User: The target is a MafI family immunity protein from Candidatus Saccharibacteria.
Target sequence: MSLTKAIQDYIDKSPYLTNIDVELATMFNDVGEWAVALEHICTILAANGCVLSSQEMAELESLIDKTKKIEYEDFDDAFLNAVKEVSNIHSSRTSV
Starting minibinder: VIERLASEGYIIELVRNPDGTYSLIPYESDDPRGRRPEDARPAAEVPIPEELAEAIAEALERAKRSPRSARSLTRALAKVVEALARR

Co-folded model of the target and the binder:
């Protein structure tokens, strides 16, 4: 499965993104800017305080890892901070 | 011009048109002071819906706080405009 298709599937099935968020992430993904699309997604998830399921978090992390192997720009400061914030929210809200 | 972001040879401008619609306009620029290139014309520009323009404006504003994000976002938006303009 191509990375573009995998990211698009994640965007389409997310219950957290508005129609506009989906549209912008899709536009970035369609032009091959996978890291920018993922950064946009993570920024929205973190800003809205979204609590991802363990599967949703694992899928997001997998997409980030795959993008890191292809694009060197996946180390942008804003990207790393958004990922860290989403992970912190998930950990704090999904454990007993 | 509603929003403007300049990074490493690109300027992205979000502009409100007279008819109330919005346009996203990439320019190529080597001016680090962020001045508008008055003689330059974009290779492409696209109208965008108001809701999308608002989302792009927020992204541009956030990217001003991170030089790496500014570079990535300006490049990505330039590609998006080119892709939308081509058939």
């Amino acid at each position: 499965m191509s990375l573009t298709k995998a990211i698009q599937d994640y965007i389409d099935k997310s219950p957290y993104l508005t129609n506009i968020d989906v549209e912008l992430a899709t536009m970035f993904n369609d032009v091959g800017e996978w890291a920018v699309a993922l950064e946009h997604i993570c920024t929205i998830l973190a800003a809205n305080g979204c609590v991802l399921s363990s599967q949703e978090m694992a899928e997001l992390e997998s997409l980030i890892d795959k993008t890191k192997k292809i694009e060197y720009e996946d180390f942008d400061d804003a990207f790393l901070n958004a990922v860290k914030e989403v992970s912190n929210i998930h950990s704090s809200r999904t454990s007993v | 011009v509603i929003e403007r972001l300049a990074s490493e040879g690109y300027i992205i401008e979000l502009v409100r048109n007279p008819d109330g619609t919005y346009s996203l306009i990439p320019y190529e620029s080597d001016d680090p002071r962020g001045r508008r290139p008055e003689d330059a014309r974009p290779a492409a520009e696209v109208p965008i819906p108001e809701e999308l323009a608002e989302a792009i404006a927020e992204a541009l504003e956030r990217a001003k706080r991170s030089p790496r994000s500014a570079r990535s976002l300006t490049r990505a938006l330039a590609k998006v405009v080119e892709a939308l303009a081509r058939r």

Expert: Every structure and binding effect here is a computed estimate, presumably reasonable but not measured.

User: Say what the binder mutations E51→L, L52→I, I56→L and R75→Q do to the interaction.

Expert: They are predicted to loosen it greatly. Q75 loses arginine's salt bridge to target E33. In the binder's first helix, L51 stays on target I20, but I52 shifts from target L24 and M27 to I20 and E23, and L56 leaves L24. These losses may add up.

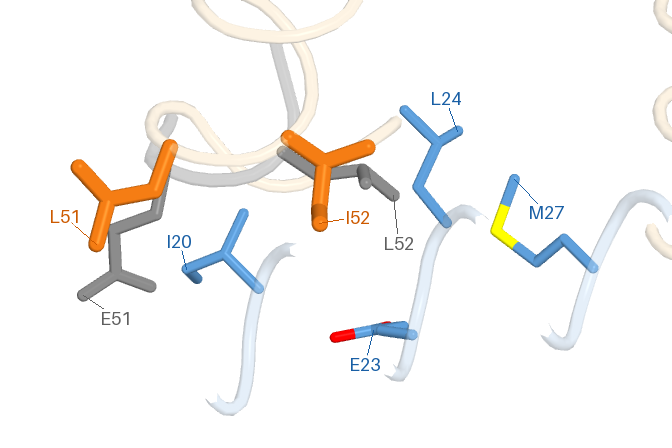
L52→I and E51→L near target I20, E23, L24 and M27, with old side chains gray, new ones orange and target residues blue. Here and below, any dashes link polar atoms that lie close in one sampled model; a bond that most other predictions lack is treated as absent in the text.

User: Do E51→D, L52→Q, L77→E and K79→H make a better or worse binder?

Expert: A far worse one, by prediction, with no reliable placement on the target. The parent's L52 rests on target L24 and M27, and its L77 on F28, so polar replacements probably suit this greasy surface poorly. K79's salt bridge to target E33 is also at stake.

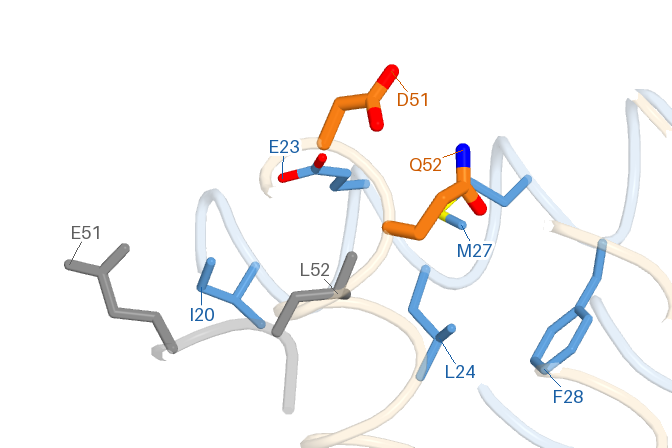
L52→Q and E51→D, overlaid on the parent's pose, near target I20, L24 and M27.

User: True or false: A43→V with S72→K weakens binding.

Expert: False, predicted binding strengthens, and this variant becomes the parent. S72 only grazes the target, whereas the long, positive K72 forms a salt bridge with target E39 and a hydrogen bond to the backbone of D74. That likely explains the gain, since binder loop position 43 makes no lasting contact.

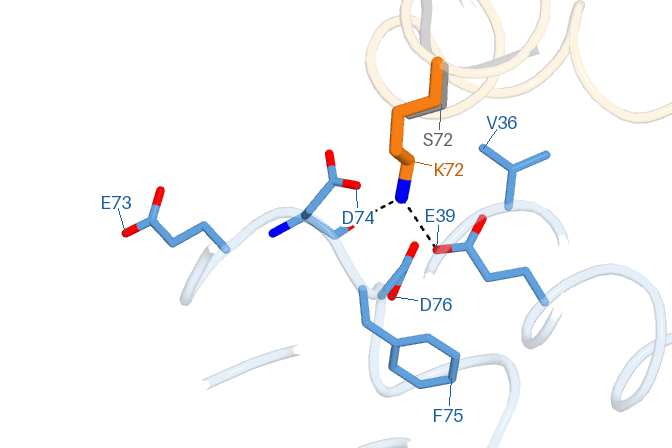
S72→K near target V36, E39 and D74.

User: Is the variant with V80→I and V81→A a downgrade?

Expert: No, a predicted upgrade, and both mutations carry forward. In the binder's second helix, I80 meets target M27, F28 and V31 as valine does, perhaps more snugly. Position 81 stays off the target, while binder R68 gains a hydrogen bond to target D74's backbone.

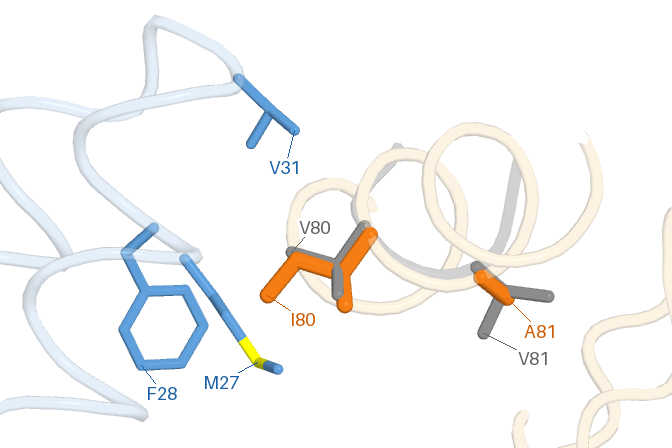
V80→I and V81→A near target M27, F28 and V31.

User: True or false: the variant with K72→R and I80→V binds less tightly than the parent.

Expert: True, it is modelled to bind less tightly. R72 keeps lysine's polar links but stops packing against target D74, and binder R68 loses its hydrogen bond to target E73's backbone. V80 keeps the same partners, so I suspect the arginine.

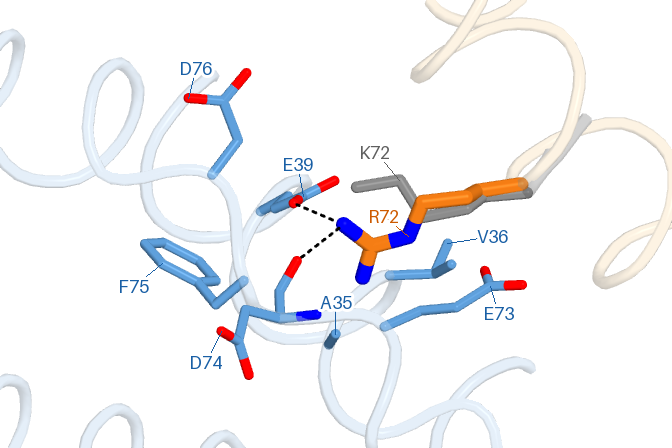
K72→R near target E39, E73 and D74.

User: What consequence does V1→S have for binding?

Expert: Predicted binding becomes stronger, making this the new parent. Neither residue at the binder's N-terminus holds the target, so contacts do not explain it.

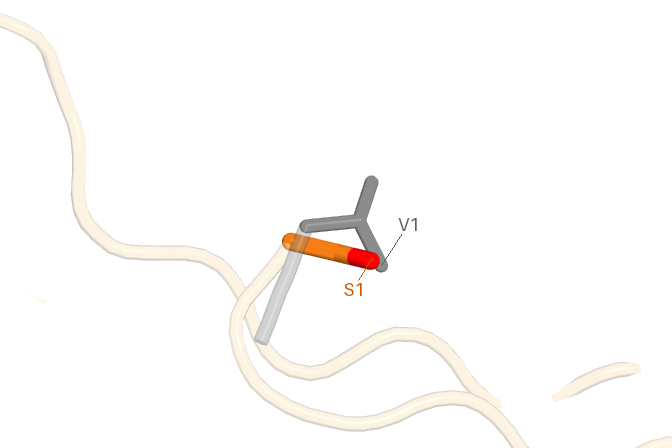
V1→S, with no target residue close enough to draw.

User: Say what I56→S, A76→D, K79→V and I80→V do to the interaction.

Expert: They loosen it severely in the prediction, leaving no trustworthy pose. The parent's small A76 fits against target F28, E33 and V36, where aspartate would put negative charge beside E33. The variant also removes K79's countercharge and shrinks I56, which covers target L24.

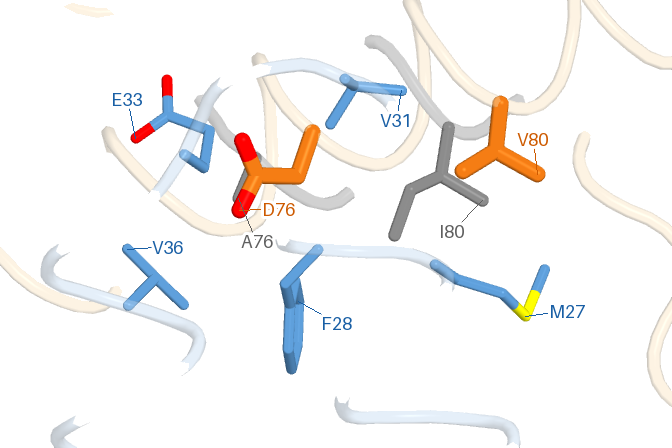
A76→D and I80→V, overlaid on the parent's pose, near target F28, V31, E33 and V36.

User: Do L52→I and S69→E make a better or worse binder?

Expert: Neither; it is predicted to be comparable, and the parent stays. I52 trades target L24 for E23 and binder L84 leaves target M27, while E69 settles against target F79. L52→I therefore seems unlikely to explain the first variant's drop alone.

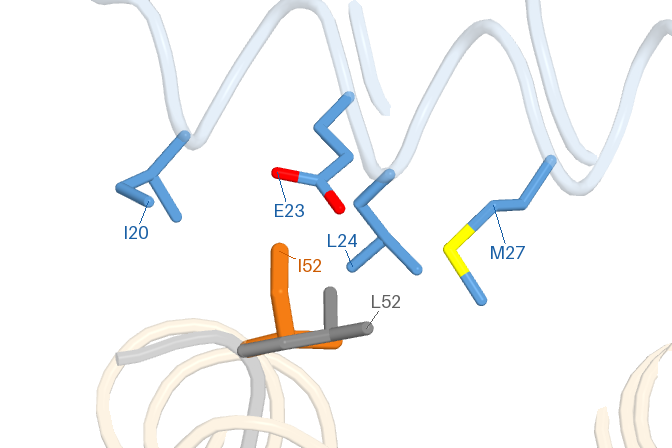
L52→I near target I20, E23, L24 and M27.

User: True or false: E51→M with I80→M weakens binding.

Expert: False; predicted binding barely shifts, so neither is kept. M51 lies on target I20 as glutamate does. M80 keeps target M27 but gives up F28 and V31, apparently at little net cost.

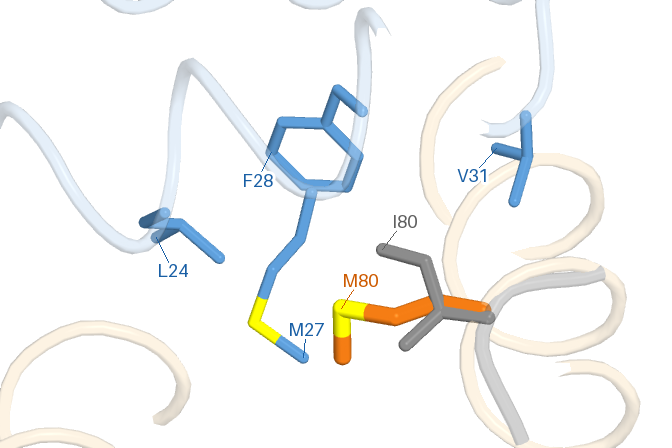
I80→M near target M27, F28 and V31.

User: Is the variant with E51→Y and A76→D a downgrade?

Expert: Yes, a large predicted downgrade, with no dependable pose. Position 51, on target I20, has accepted methionine, though tyrosine is bulkier. Both variants carrying D76 lose their pose, suggesting that an acid fits badly against target F28, E33 and V36.

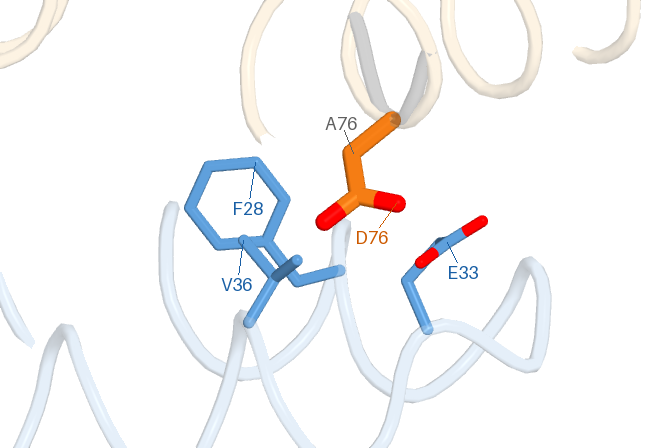
A76→D, overlaid on the parent's pose, near target F28, E33 and V36.

User: True or false: the variant with P26→F and K72→R binds less tightly.

Expert: True, far less tightly by prediction. R72 again keeps its polar links without packing on target D74, and binder E51 now approaches the like-charged target E23. F26 sits in a binder strand with no steady target contact, so it may act through the fold.

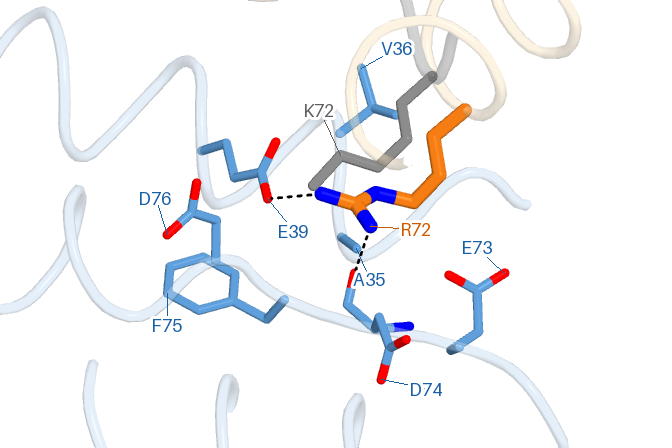
K72→R near target E39, D74 and D76.

User: What consequence do L52→F and L73→F have for binding?

Expert: Predicted binding becomes much weaker. F52 exchanges target L24 for E23, and F73 remains on target F28. I52 makes that exchange in a comparable variant, so the likelier trouble is aromatic bulk at one or both positions.

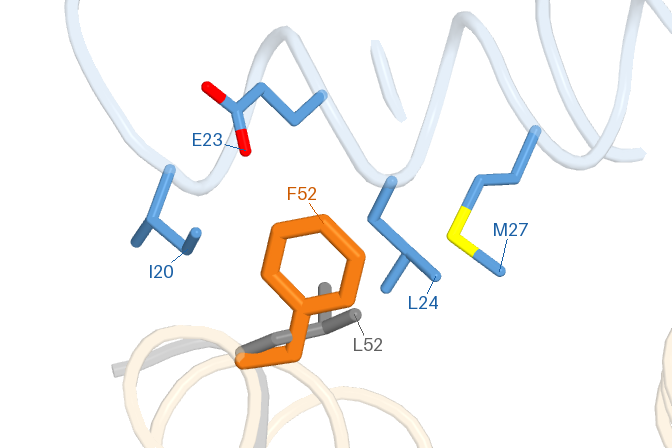
L52→F near target I20, E23, L24 and M27.

User: Say what P26→F and A55→L do to the interaction.

Expert: They are expected to loosen it sharply. L55 packs against target I20, which alanine only brushes, but binder L52 and L84 both leave target M27. F26 again makes no lasting contact, yet its presence in another large drop makes it a suspect.

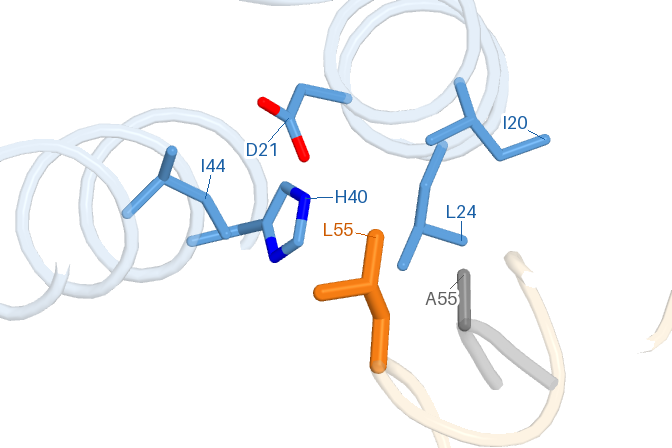
A55→L near target I20, L24 and H40.

User: Do R75→E and L84→M make a better or worse binder?

Expert: A worse one, as modelled. R75 forms salt bridges with target E33 and D74, whereas E75 shares their charge and loses contact. M84 stays on target M27, so the charge reversal is the probable cause.

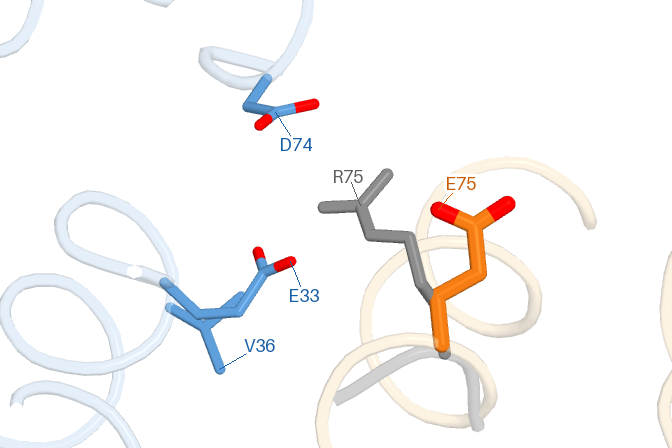
R75→E near target E33, V36 and D74.

User: True or false: L77→I weakens binding.

Expert: False; computed binding hardly moves, and the parent stays. Leucine packs on target F28 while isoleucine only skims it, so close contact here seems dispensable.

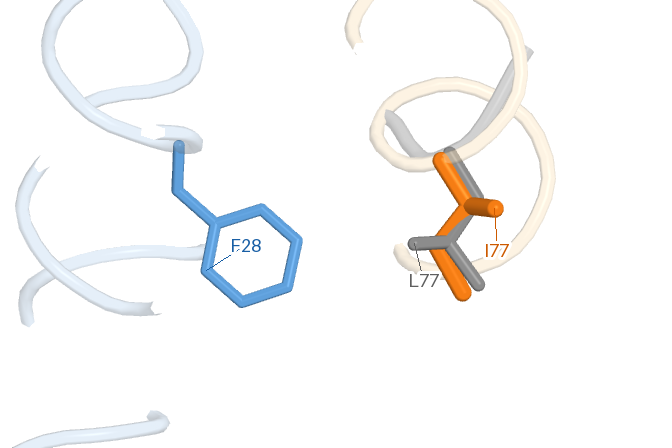
L77→I near target F28.

User: Is the variant with E8→G, R33→H, P42→L and P49→S a downgrade?

Expert: No, it is a predicted upgrade and becomes the parent. All lie in binder loops without steady target contact before or after, so the gain is unexplained and cannot be assigned to any one.

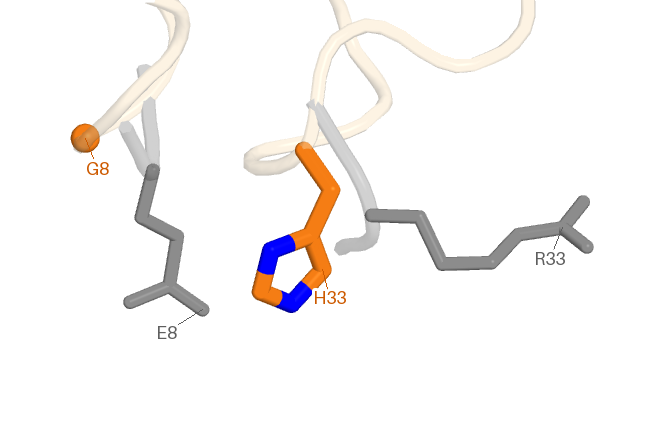
E8→G and R33→H, with no target residue close enough to draw.

User: True or false: the variant with A55→L and I80→V binds less tightly.

Expert: False; predicted binding is roughly equal, and the parent stands. L55 reaches target I20, L24 and H40, perhaps offsetting V80's loss of target V31. Leucine can evidently fit at 55, which adds to the suspicion of P26→F.

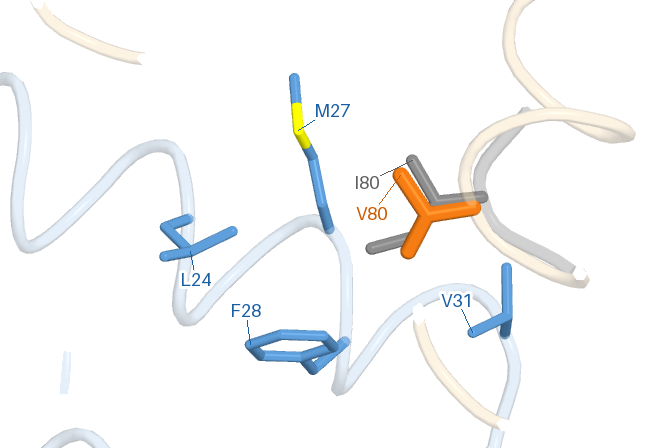
I80→V near target M27, F28 and V31.

User: What consequence do L52→V and L73→I have for binding?

Expert: Essentially none is predicted, and neither is adopted. V52 keeps target M27 and trades I20 and L24 for E23, while I73 stays on target F28. These positions appear to accept smaller or similar aliphatic side chains more readily than the paired phenylalanines.

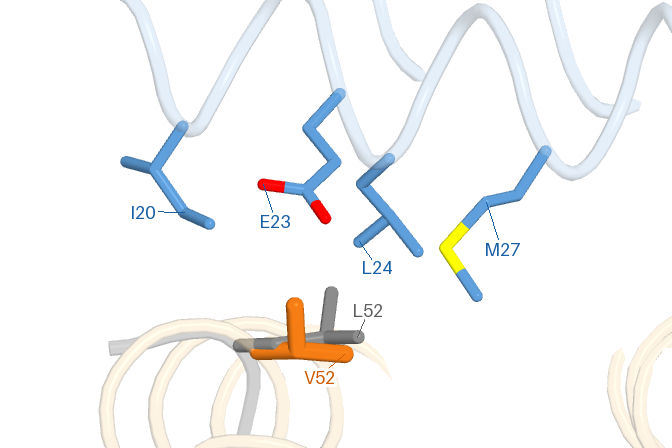
L52→V near target I20, E23, L24 and M27.

User: Say what R62→E does to the interaction.

Expert: Nothing notable; the interaction is predicted to hold, and the parent is retained. R62, in the binder's first helix, rests on target T43. Glutamate loses that contact, which thus seems to matter little.

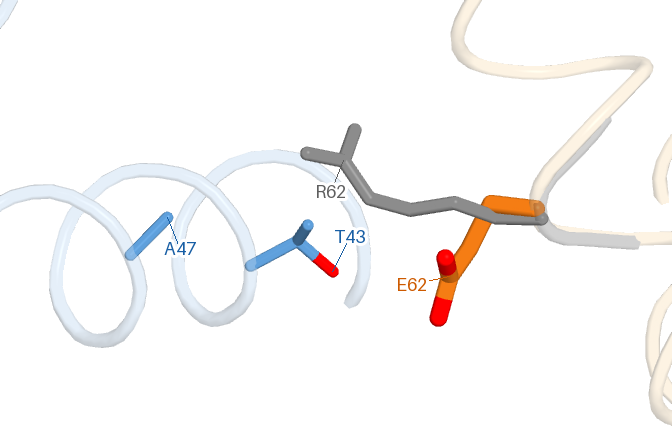
R62→E near target T43 and A47.

User: Which design is best overall, and what does this target want?

Expert: The best carries V1→S, E8→G, R33→H, P42→L, A43→V, P49→S, S72→K, V80→I and V81→A. It is predicted to bind far better than the starting design, with a confidently modelled interface.
Final sequence: SIERLASGGYIIELVRNPDGTYSLIPYESDDPHGRRPEDARLVAEVPISEELAEAIAEALERAKRSPRSARKLTRALAKIAEALARR

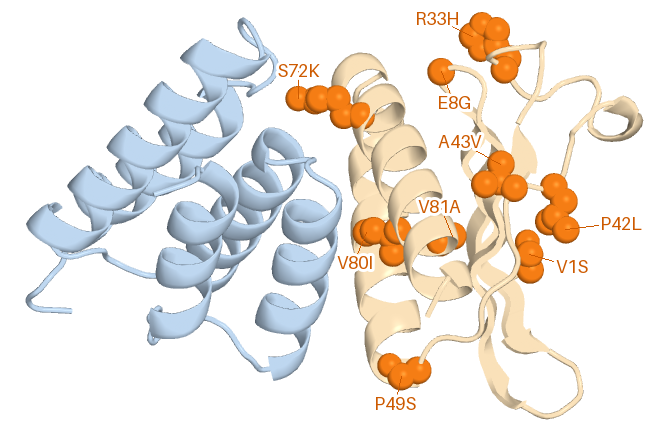
The final complex, with the target pale blue, the binder pale orange and side chains that differ from the start as orange spheres.

The predictions favor aliphatic side chains over the target's hydrophobic patch of I20, L24, M27, F28 and V31, supplied by binder L52, I56, L73, L77, I80 and L84. Binder position 76 appears best kept small and uncharged against target F28, E33 and V36.

Beside that patch, they favor positive binder residues facing the target's acids: R68 for D76 and the neighboring loop backbone, K72 for E39 and D74's backbone, R75 for E33 and D74, and K79 for E33. Binder position 62 and modest aliphatic swaps are fairly forgiving.

They argue against acids at binder 75 or 76, polar replacements over the hydrophobic patch, paired phenylalanines at 52 and 73, phenylalanine at 26 and arginine at 72. Each of these appears only alongside other mutations, so the individual warnings are inferences.